# Tuning a minibinder against a MerR-family regulator

The starting design is an 87-residue minibinder that lays three helices against its target, a bacterial transcriptional regulator of the MerR family.

Starting design: SSEEERKKALKVIMGYLLDEEDDLDARERQLEKMIAAGEGNVEANKKELAIVKKKLKILDPIILGYFLELDPEEGEELLALKEAAAQ

Target, possibly one domain of the full protein: MNVSEFSKHMGVNPHTVRYYDKLGLLDDVYRLPSGHRYFQEKDIAWFEFIQRLKGTGMPIEKIRIYAALRKEGKKTLASRQDMLKEHSAKLQQKIQIEQQHLVKLNDKINLYQCALDGKISLD

Structure prediction before any mutation:
Amino acid sequence: MNVSEFSKHMGVNPHTVRYYDKLGLLDDVYRLPSGHRYFQEKDIAWFEFIQRLKGTGMPIEKIRIYAALRKEGKKTLASRQDMLKEHSAKLQQKIQIEQQHLVKLNDKINLYQCALDGKISLD
Amino acid sequence: SSEEERKKALKVIMGYLLDEEDDLDARERQLEKMIAAGEGNVEANKKELAIVKKKLKILDPIILGYFLELDPEEGEELLALKEAAAQ
């Protein structure tokens, strides 16, 4: 698929896709004889993974390092796993903090419901 | 509403700019390959490559400005990517 079709499929714009490629985040994107990019299913799977890392809070510079290591192949597998383990641990902490916030929010909602029911007075 | 009509017009303009960017990016790649292989008139190709790169450099902030207007979250991402590419 061309860059317009790929961008629409991935929910991003073509300009973003071009920058991902310039930053080294995309690997081996095929170029037609015209010079235009042609995207394949492997590019979809890889882009989805990159979007997931970004969406869960991995800084772009770390994603660039991960992508560069992946291009080196099997010899960097352990280093790439360590990067994902570190990210997973940070994500777990964030989830636990958000869960604590949700509990407190639900407590506040329940308190307001008690006040609306006339069981307590607020202030 | 006039704001909705304005955004629709910006999307049309941005579509043309994105198509031009794609074609310029493709031409840049073509020229780089030809120059590296010594194909054709190398001096003419180097001159055209400089023009293509200049046009891409002009288009970049224009397209970013439209995304900041139309989709601020993606616009902020593009700004961060642009800064990373300048490193």

The binder's first helix brings acidic side chains to the target's Arg18, Arg31 and Arg37, and runs along the target loop from Pro33 to His36. The second helix meets the target's Asn13, His15 and Tyr19. The third covers a largely hydrophobic patch made of target Tyr19, Tyr20, Leu23 and Ile60.

All structures and binding changes here are computed by a model, not measured. Each step makes one swap in the baseline, the best design so far, and only an improvement is carried forward.

## Step 1: L18Q

The binder's Leu18, in the first helix, rests against target Pro14 and His15. Glutamine in its place: keep or toss?

Prediction: Either. Binding is about the same, so the baseline keeps leucine.

Gln18 still leans on target Pro14 and now forms a hydrogen bond to the backbone of His15. The polar contact may make up for the lost packing.

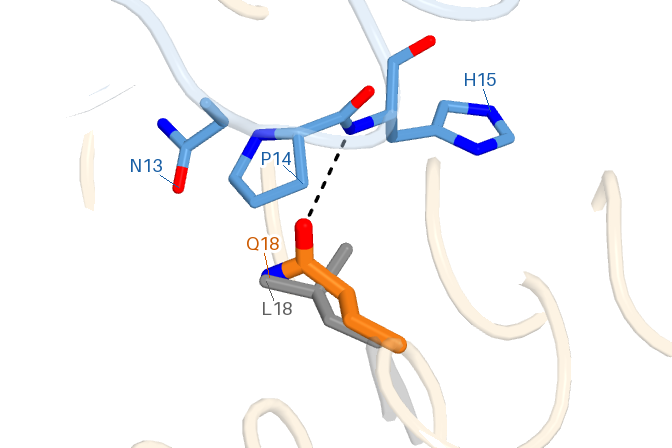
L18Q beside target Asn13, Pro14 and His15, with the old side chain in gray, the new one in orange and target residues in blue. Here and below, any dashes link polar atoms that lie close in one sampled model; the description keeps to bonds found in a majority of the models.

## Step 2: A26Y

Ala26, in the binder's first helix, sits against Gly35 and His36 of the target loop. Does binding go down when it becomes tyrosine?

Prediction: Yes, it drops sharply.

The model cannot place this variant reliably, so there are no new contacts to read. A methyl group lying against a glycine suggests a very close approach, probably with no room for a ring.

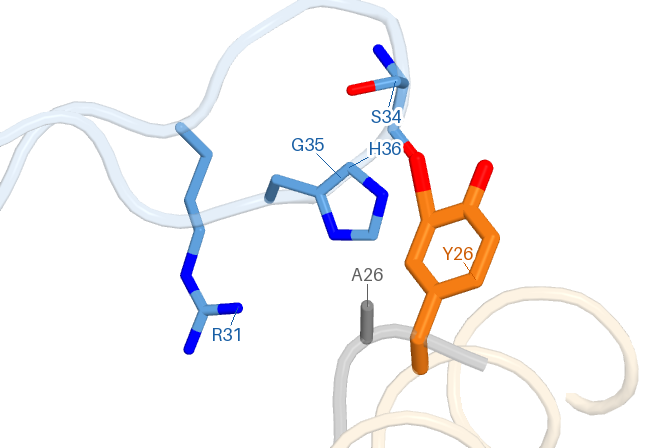
A26Y with target Arg31, Ser34, Gly35 and His36.

## Step 3: L81N

The binder's Leu81, in the third helix, nestles among target Tyr19, Tyr20, Leu23 and Ile60. Is asparagine here a downgrade from the baseline?

Prediction: Yes, a large one.

No trustworthy bound structure emerges. Asparagine is not much smaller than leucine, so polarity is the likely problem: burying an amide costs it hydrogen bonds to water that a greasy patch does little to replace.

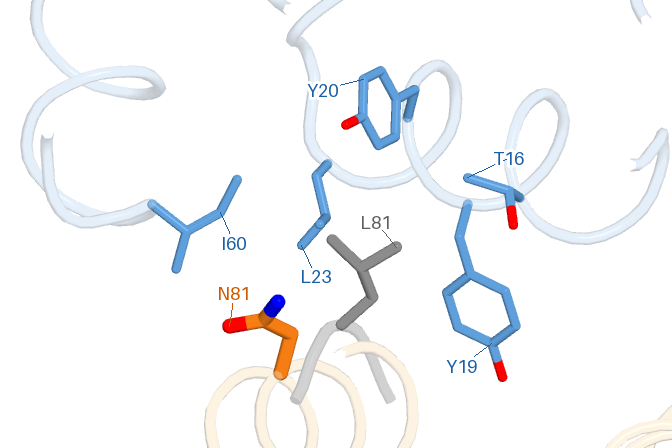
L81N, overlaid on the baseline's pose, among target Thr16, Tyr19, Tyr20, Leu23 and Ile60.

## Step 4: L56Q

Leu56, in the binder's second helix, only grazes target Arg18. Is a swap to glutamine one to keep or toss?

Prediction: Either, as binding hardly moves. Leucine stays.

Gln56 makes the same faint contact. This position seems too peripheral for the change in polarity to matter.

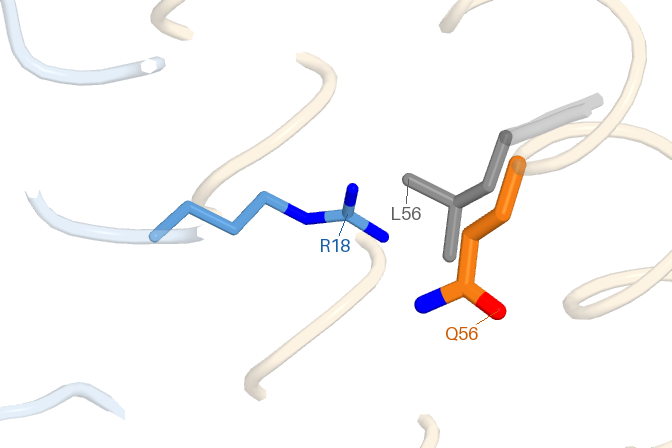
L56Q near target Arg18.

## Step 5: E28Y

The binder's Glu28, in the first helix, also just brushes target Arg18. Does binding fall when tyrosine replaces it?

Prediction: No, it stays level, and the baseline is unchanged.

Tyr28 finds no lasting partner on the target. The glutamate apparently contributes little in this design, and the ring adds nothing.

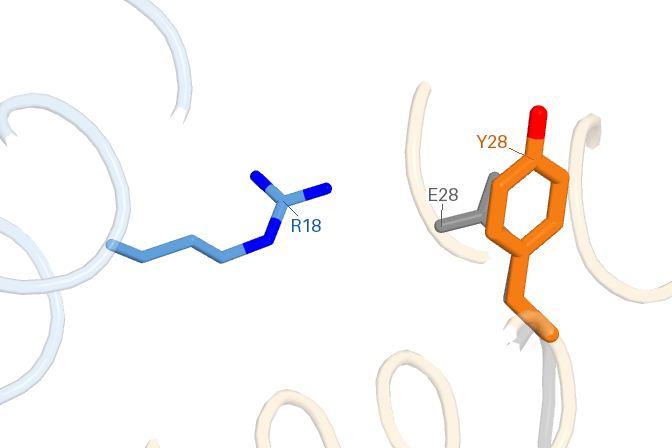
E28Y near target Arg18.

## Step 6: D22F

Asp22, in the binder's first helix, lies against target Val3. Should a phenylalanine there count as a downgrade?

Prediction: Yes, a severe one.

The variant has no dependable pose. Although valine is a hydrophobic neighbor, the much larger ring may not fit between the helix and the target. Losing a negative charge near a basic surface could also contribute.

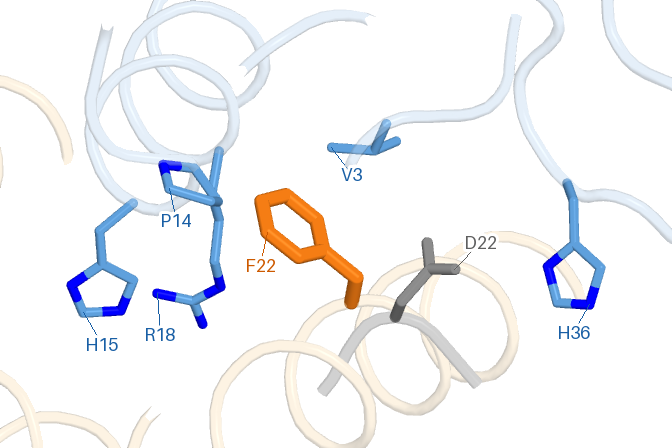
D22F with target Val3, Pro14, His15, Arg18 and His36.

## Step 7: D25T

From the first helix, the binder's Asp25 forms salt bridges with target Arg18, Arg31 and Arg37. Threonine instead: keep or toss?

Prediction: Toss; binding worsens.

Thr25 hardly reaches those arginines. Binder Ala85 picks up a contact with target Leu23, but that does not offset the loss. A cluster of positive charges likely needs a carboxylate opposite it, and a neutral hydroxyl is a poor substitute.

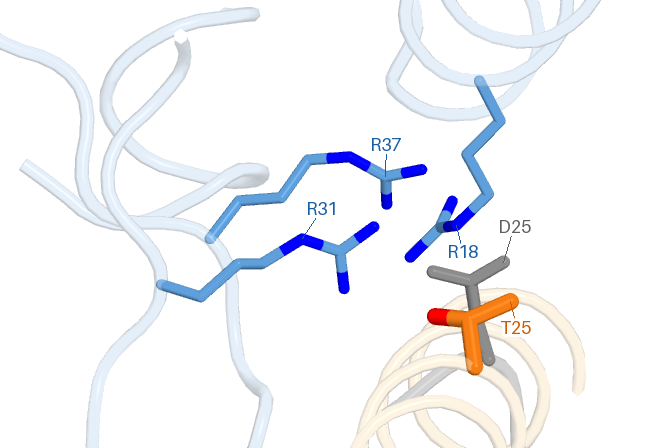
D25T facing target Arg18, Arg31 and Arg37.

## Step 8: A26L

This swap puts leucine at the binder's Ala26, which lies against target Gly35 and His36. Does binding go down?

Prediction: Yes, by a lot.

As with tyrosine, the model finds no convincing complex. An aliphatic side chain fares as poorly as an aromatic one, which points to size as the shared cause.

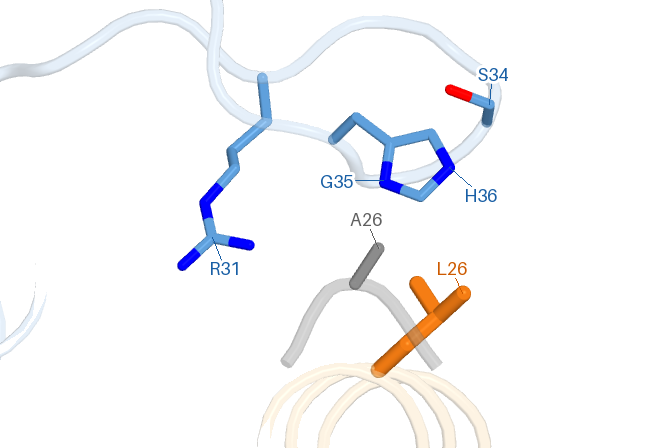
A26L with target Arg31, Ser34, Gly35 and His36.

## Step 9: R29Y

The binder's Arg29, in the first helix, touches target Gly35 and Arg31, bringing like charges close together. Is tyrosine here a downgrade?

Prediction: No, an upgrade. R29Y joins the baseline.

Tyr29 lies against target Arg31 and gives up the Gly35 contact. The swap probably relieves charge repulsion while offering an aromatic face, which pairs well with arginine. This one variant cannot separate the two effects.

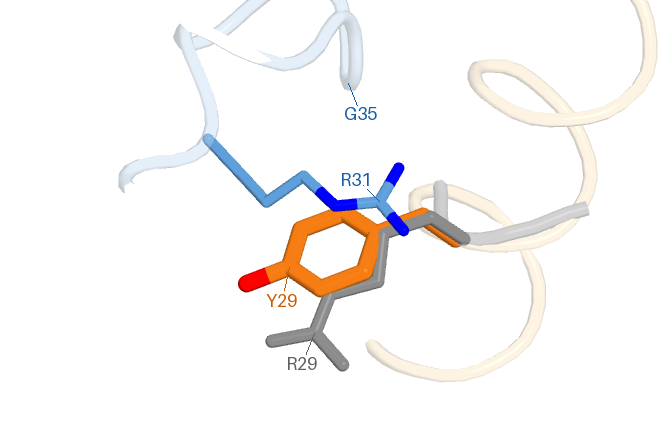
R29Y beside target Arg31 and Gly35.

## Step 10: D23N

Asp23, in the binder's first helix, forms a hydrogen bond with target His36. Its neutral counterpart, asparagine: keep or toss?

Prediction: Either. Binding is essentially unaffected, so aspartate remains.

Asn23 preserves the hydrogen bond, which suggests that the charge is dispensable here. Elsewhere, binder Ala84 gains contact with target Ile60, while binder Leu18 loses contact with target His15.

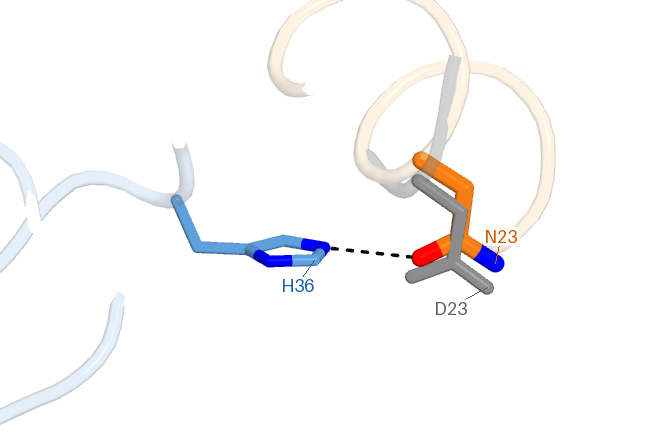
D23N beside target His36.

## Step 11: D60G

The binder's Asp60, in the second helix, forms hydrogen bonds with target His15 and Tyr19 and also rests on that tyrosine. Does binding drop when glycine removes the side chain?

Prediction: No, it holds steady. The baseline retains Asp60.

Gly60 scarcely meets target His15. However, binder Lys82 now forms a hydrogen bond to that histidine, and binder Leu78 settles against target Tyr19. These neighbors may compensate, which would explain how a well-connected residue can be replaceable.

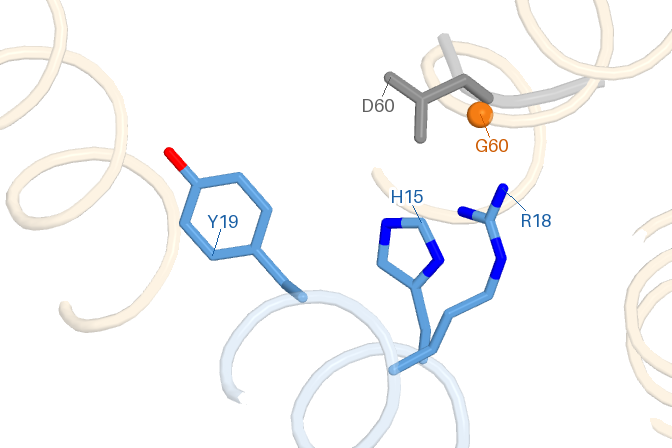
D60G with target His15, Arg18 and Tyr19.

## Step 12: A85W

Near the end of the binder's third helix, Ala85 makes only light contact with target Tyr19 and Leu23 in the current baseline. Is tryptophan a downgrade?

Prediction: No, essentially a lateral move, and it is not carried forward.

Trp85 lies against target Lys22 and Leu23, and binder Asp25 gains a salt bridge to that lysine. Meanwhile, binder Leu81 loses its hold on target Leu23. There is room for bulk here, but the gains and the loss may cancel.

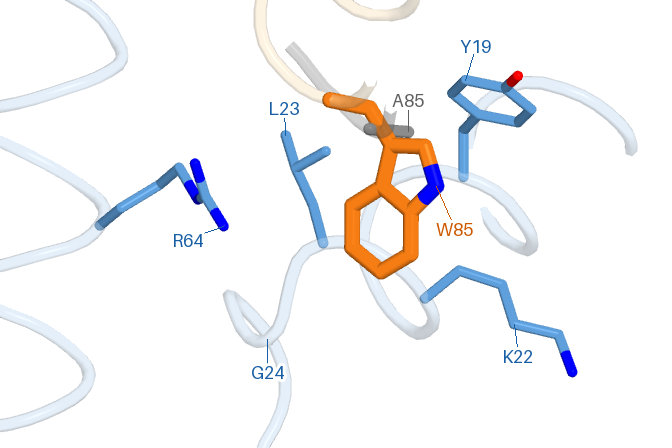
A85W with target Tyr19, Lys22, Leu23, Gly24 and Arg64.

## Step 13: A26Y

Tyrosine again replaces the binder's Ala26, this time with Tyr29 a helical turn away. The alanine still sits against target Gly35 and His36. Keep or toss?

Prediction: Toss; binding is far worse.

Once more the variant cannot be placed with confidence. The apparent lack of space at the loop persists whether binder position 29 holds arginine or tyrosine.

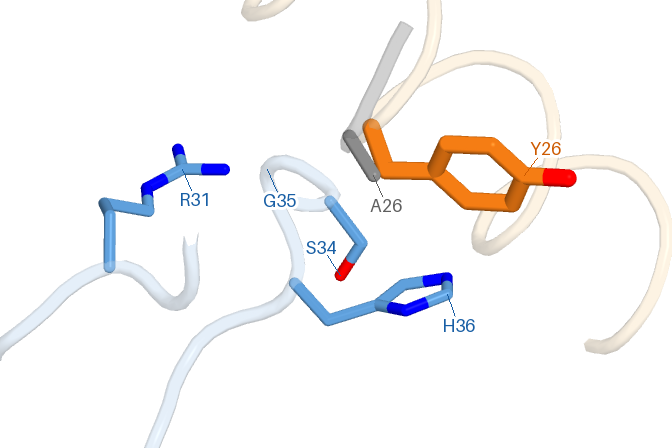
A26Y beside target Arg31, Ser34, Gly35 and His36.

## Step 14: L81V

The binder's Leu81, in contact with target Tyr19, Tyr20, Leu23 and Ile60, now becomes valine. Does binding go down?

Prediction: No, it goes up. The baseline becomes R29Y/L81V.

Val81 retains only target Tyr19 and Ile60, and the surrounding interface adjusts. Binder Leu78 trades target His15 for Tyr19, binder Glu21 stops packing against His15, and binder Asp25 gains a salt bridge to target Lys22.

A shorter side chain may let the binder settle more comfortably. Since asparagine does so poorly at this position, the benefit seems to depend on staying hydrophobic while getting smaller.

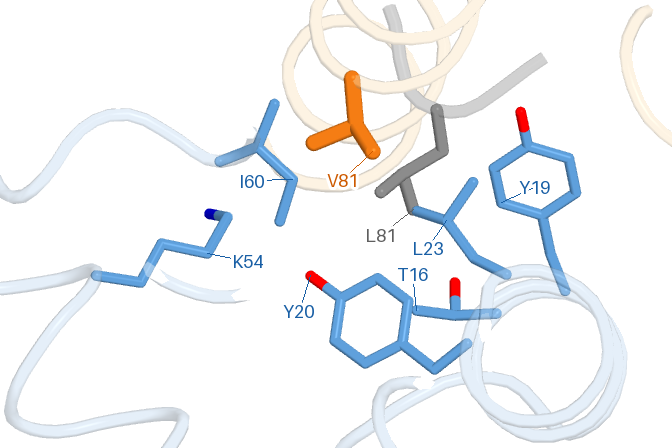
L81V among target Thr16, Tyr19, Tyr20, Leu23, Lys54 and Ile60.

## Step 15: L70V

Leu70, in the binder's second helix, has no persistent contact with the target. Is valine here a downgrade?

Prediction: Yes, a downgrade, so leucine stays.

Val70 makes no steady contact either, so direct interactions do not explain the result. Binder Leu18 loses target Pro14 and His15, and binder Leu78 loses target Tyr19. Binder Glu21, Glu74 and Glu77 gain contacts with target His15, Asn13 and Tyr20, respectively. Valine, which is less suited to helices than leucine, may alter how the binder's own helices fit together.

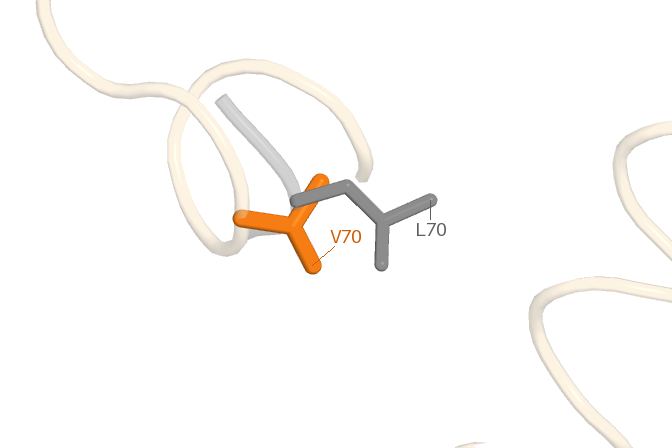
L70V, with no target residue close enough to be drawn.

## Step 16: L78D

In the third helix, the binder's Leu78 rests on target Thr16 and Tyr19. Aspartate in its place: keep or toss?

Prediction: Toss; binding worsens greatly.

Asp78 forms a hydrogen bond to target Thr16 but no longer covers Tyr19. Binder Glu74 loses its own bond to that threonine, while binder Glu21 regains packing against target His15. The new hydrogen bond thus appears merely to replace an old one, at the cost of putting a charge where a hydrophobic side chain fits.

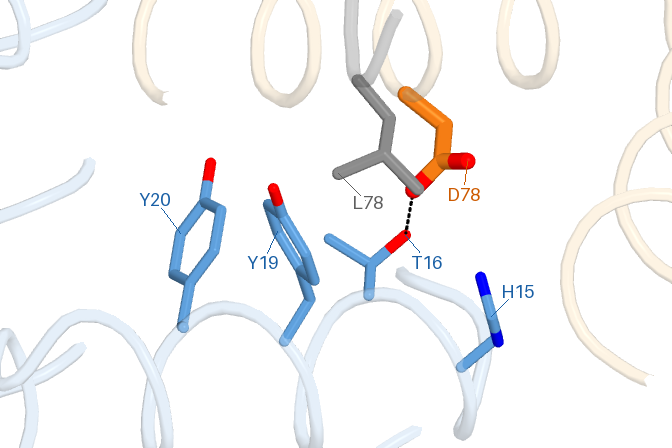
L78D with target His15, Thr16, Tyr19 and Tyr20.

## Step 17: A84K

Ala84, in the binder's third helix, only skims target Ile60. Does binding fall with lysine there?

Prediction: No, it stays level, and alanine is retained.

Lys84 brushes target Ile60 and Glu61 without forming a salt bridge. It probably remains mostly in water, where a nearby opposite charge is worth little.

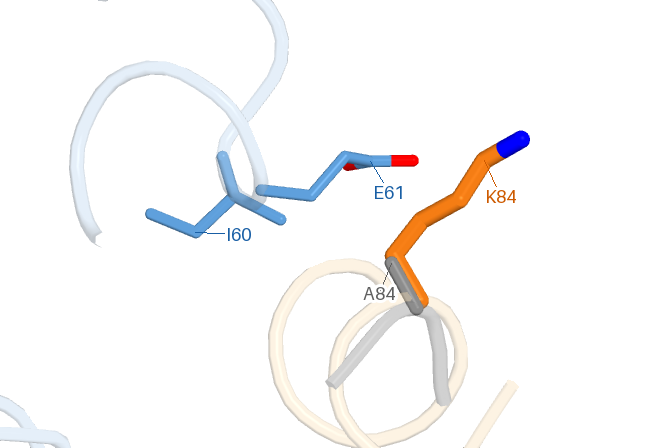
A84K near target Ile60 and Glu61.

## The final design: R29Y/L81V

The best design overall carries R29Y/L81V. Its interface is modelled with confidence, and it is predicted to bind far better than the starting design.

Final sequence: SSEEERKKALKVIMGYLLDEEDDLDAREYQLEKMIAAGEGNVEANKKELAIVKKKLKILDPIILGYFLELDPEEGEELLAVKEAAAQ

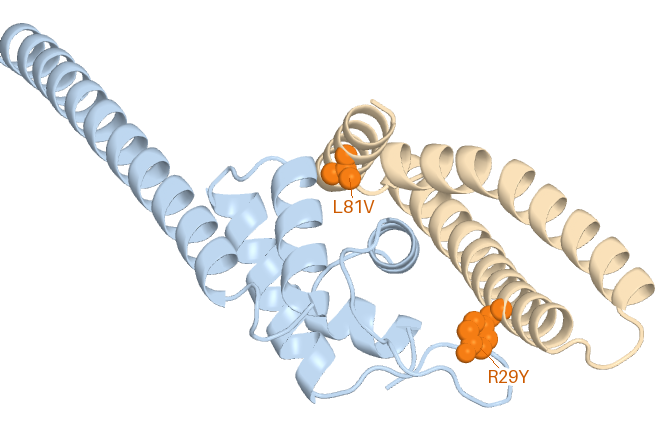
The whole final complex, with the target in pale blue, the binder in pale orange and the R29Y/L81V side chains as orange spheres.

## What this target wants from a binder

Opposite the target's basic patch, the predictions favor a negative charge at binder position 25, where aspartate ends up bridging to target Lys22, Arg31 and Arg37. At binder position 29 they prefer tyrosine to arginine as the neighbor of target Arg31. Close by, they disfavor bulk: binder position 26 does best as alanine against target Gly35 and His36, and binder position 22 does far better with aspartate than with phenylalanine.

Around target Tyr19, the predictions favor hydrophobic side chains of modest size, with leucine at binder position 78 and valine at 81. Aspartate at the former and asparagine at the latter are both predicted to be very costly. Binder Leu70 is also worth preserving, probably for the support it gives the fold.

Binder positions 18, 23, 28, 56, 60, 84 and 85 each tolerate the one swap tried, with no clear predicted gain. Overall, the predictions favor a binder that meets the arginines with an acid and an aromatic ring, stays small against the loop, and avoids putting polar groups at the center of the hydrophobic patch.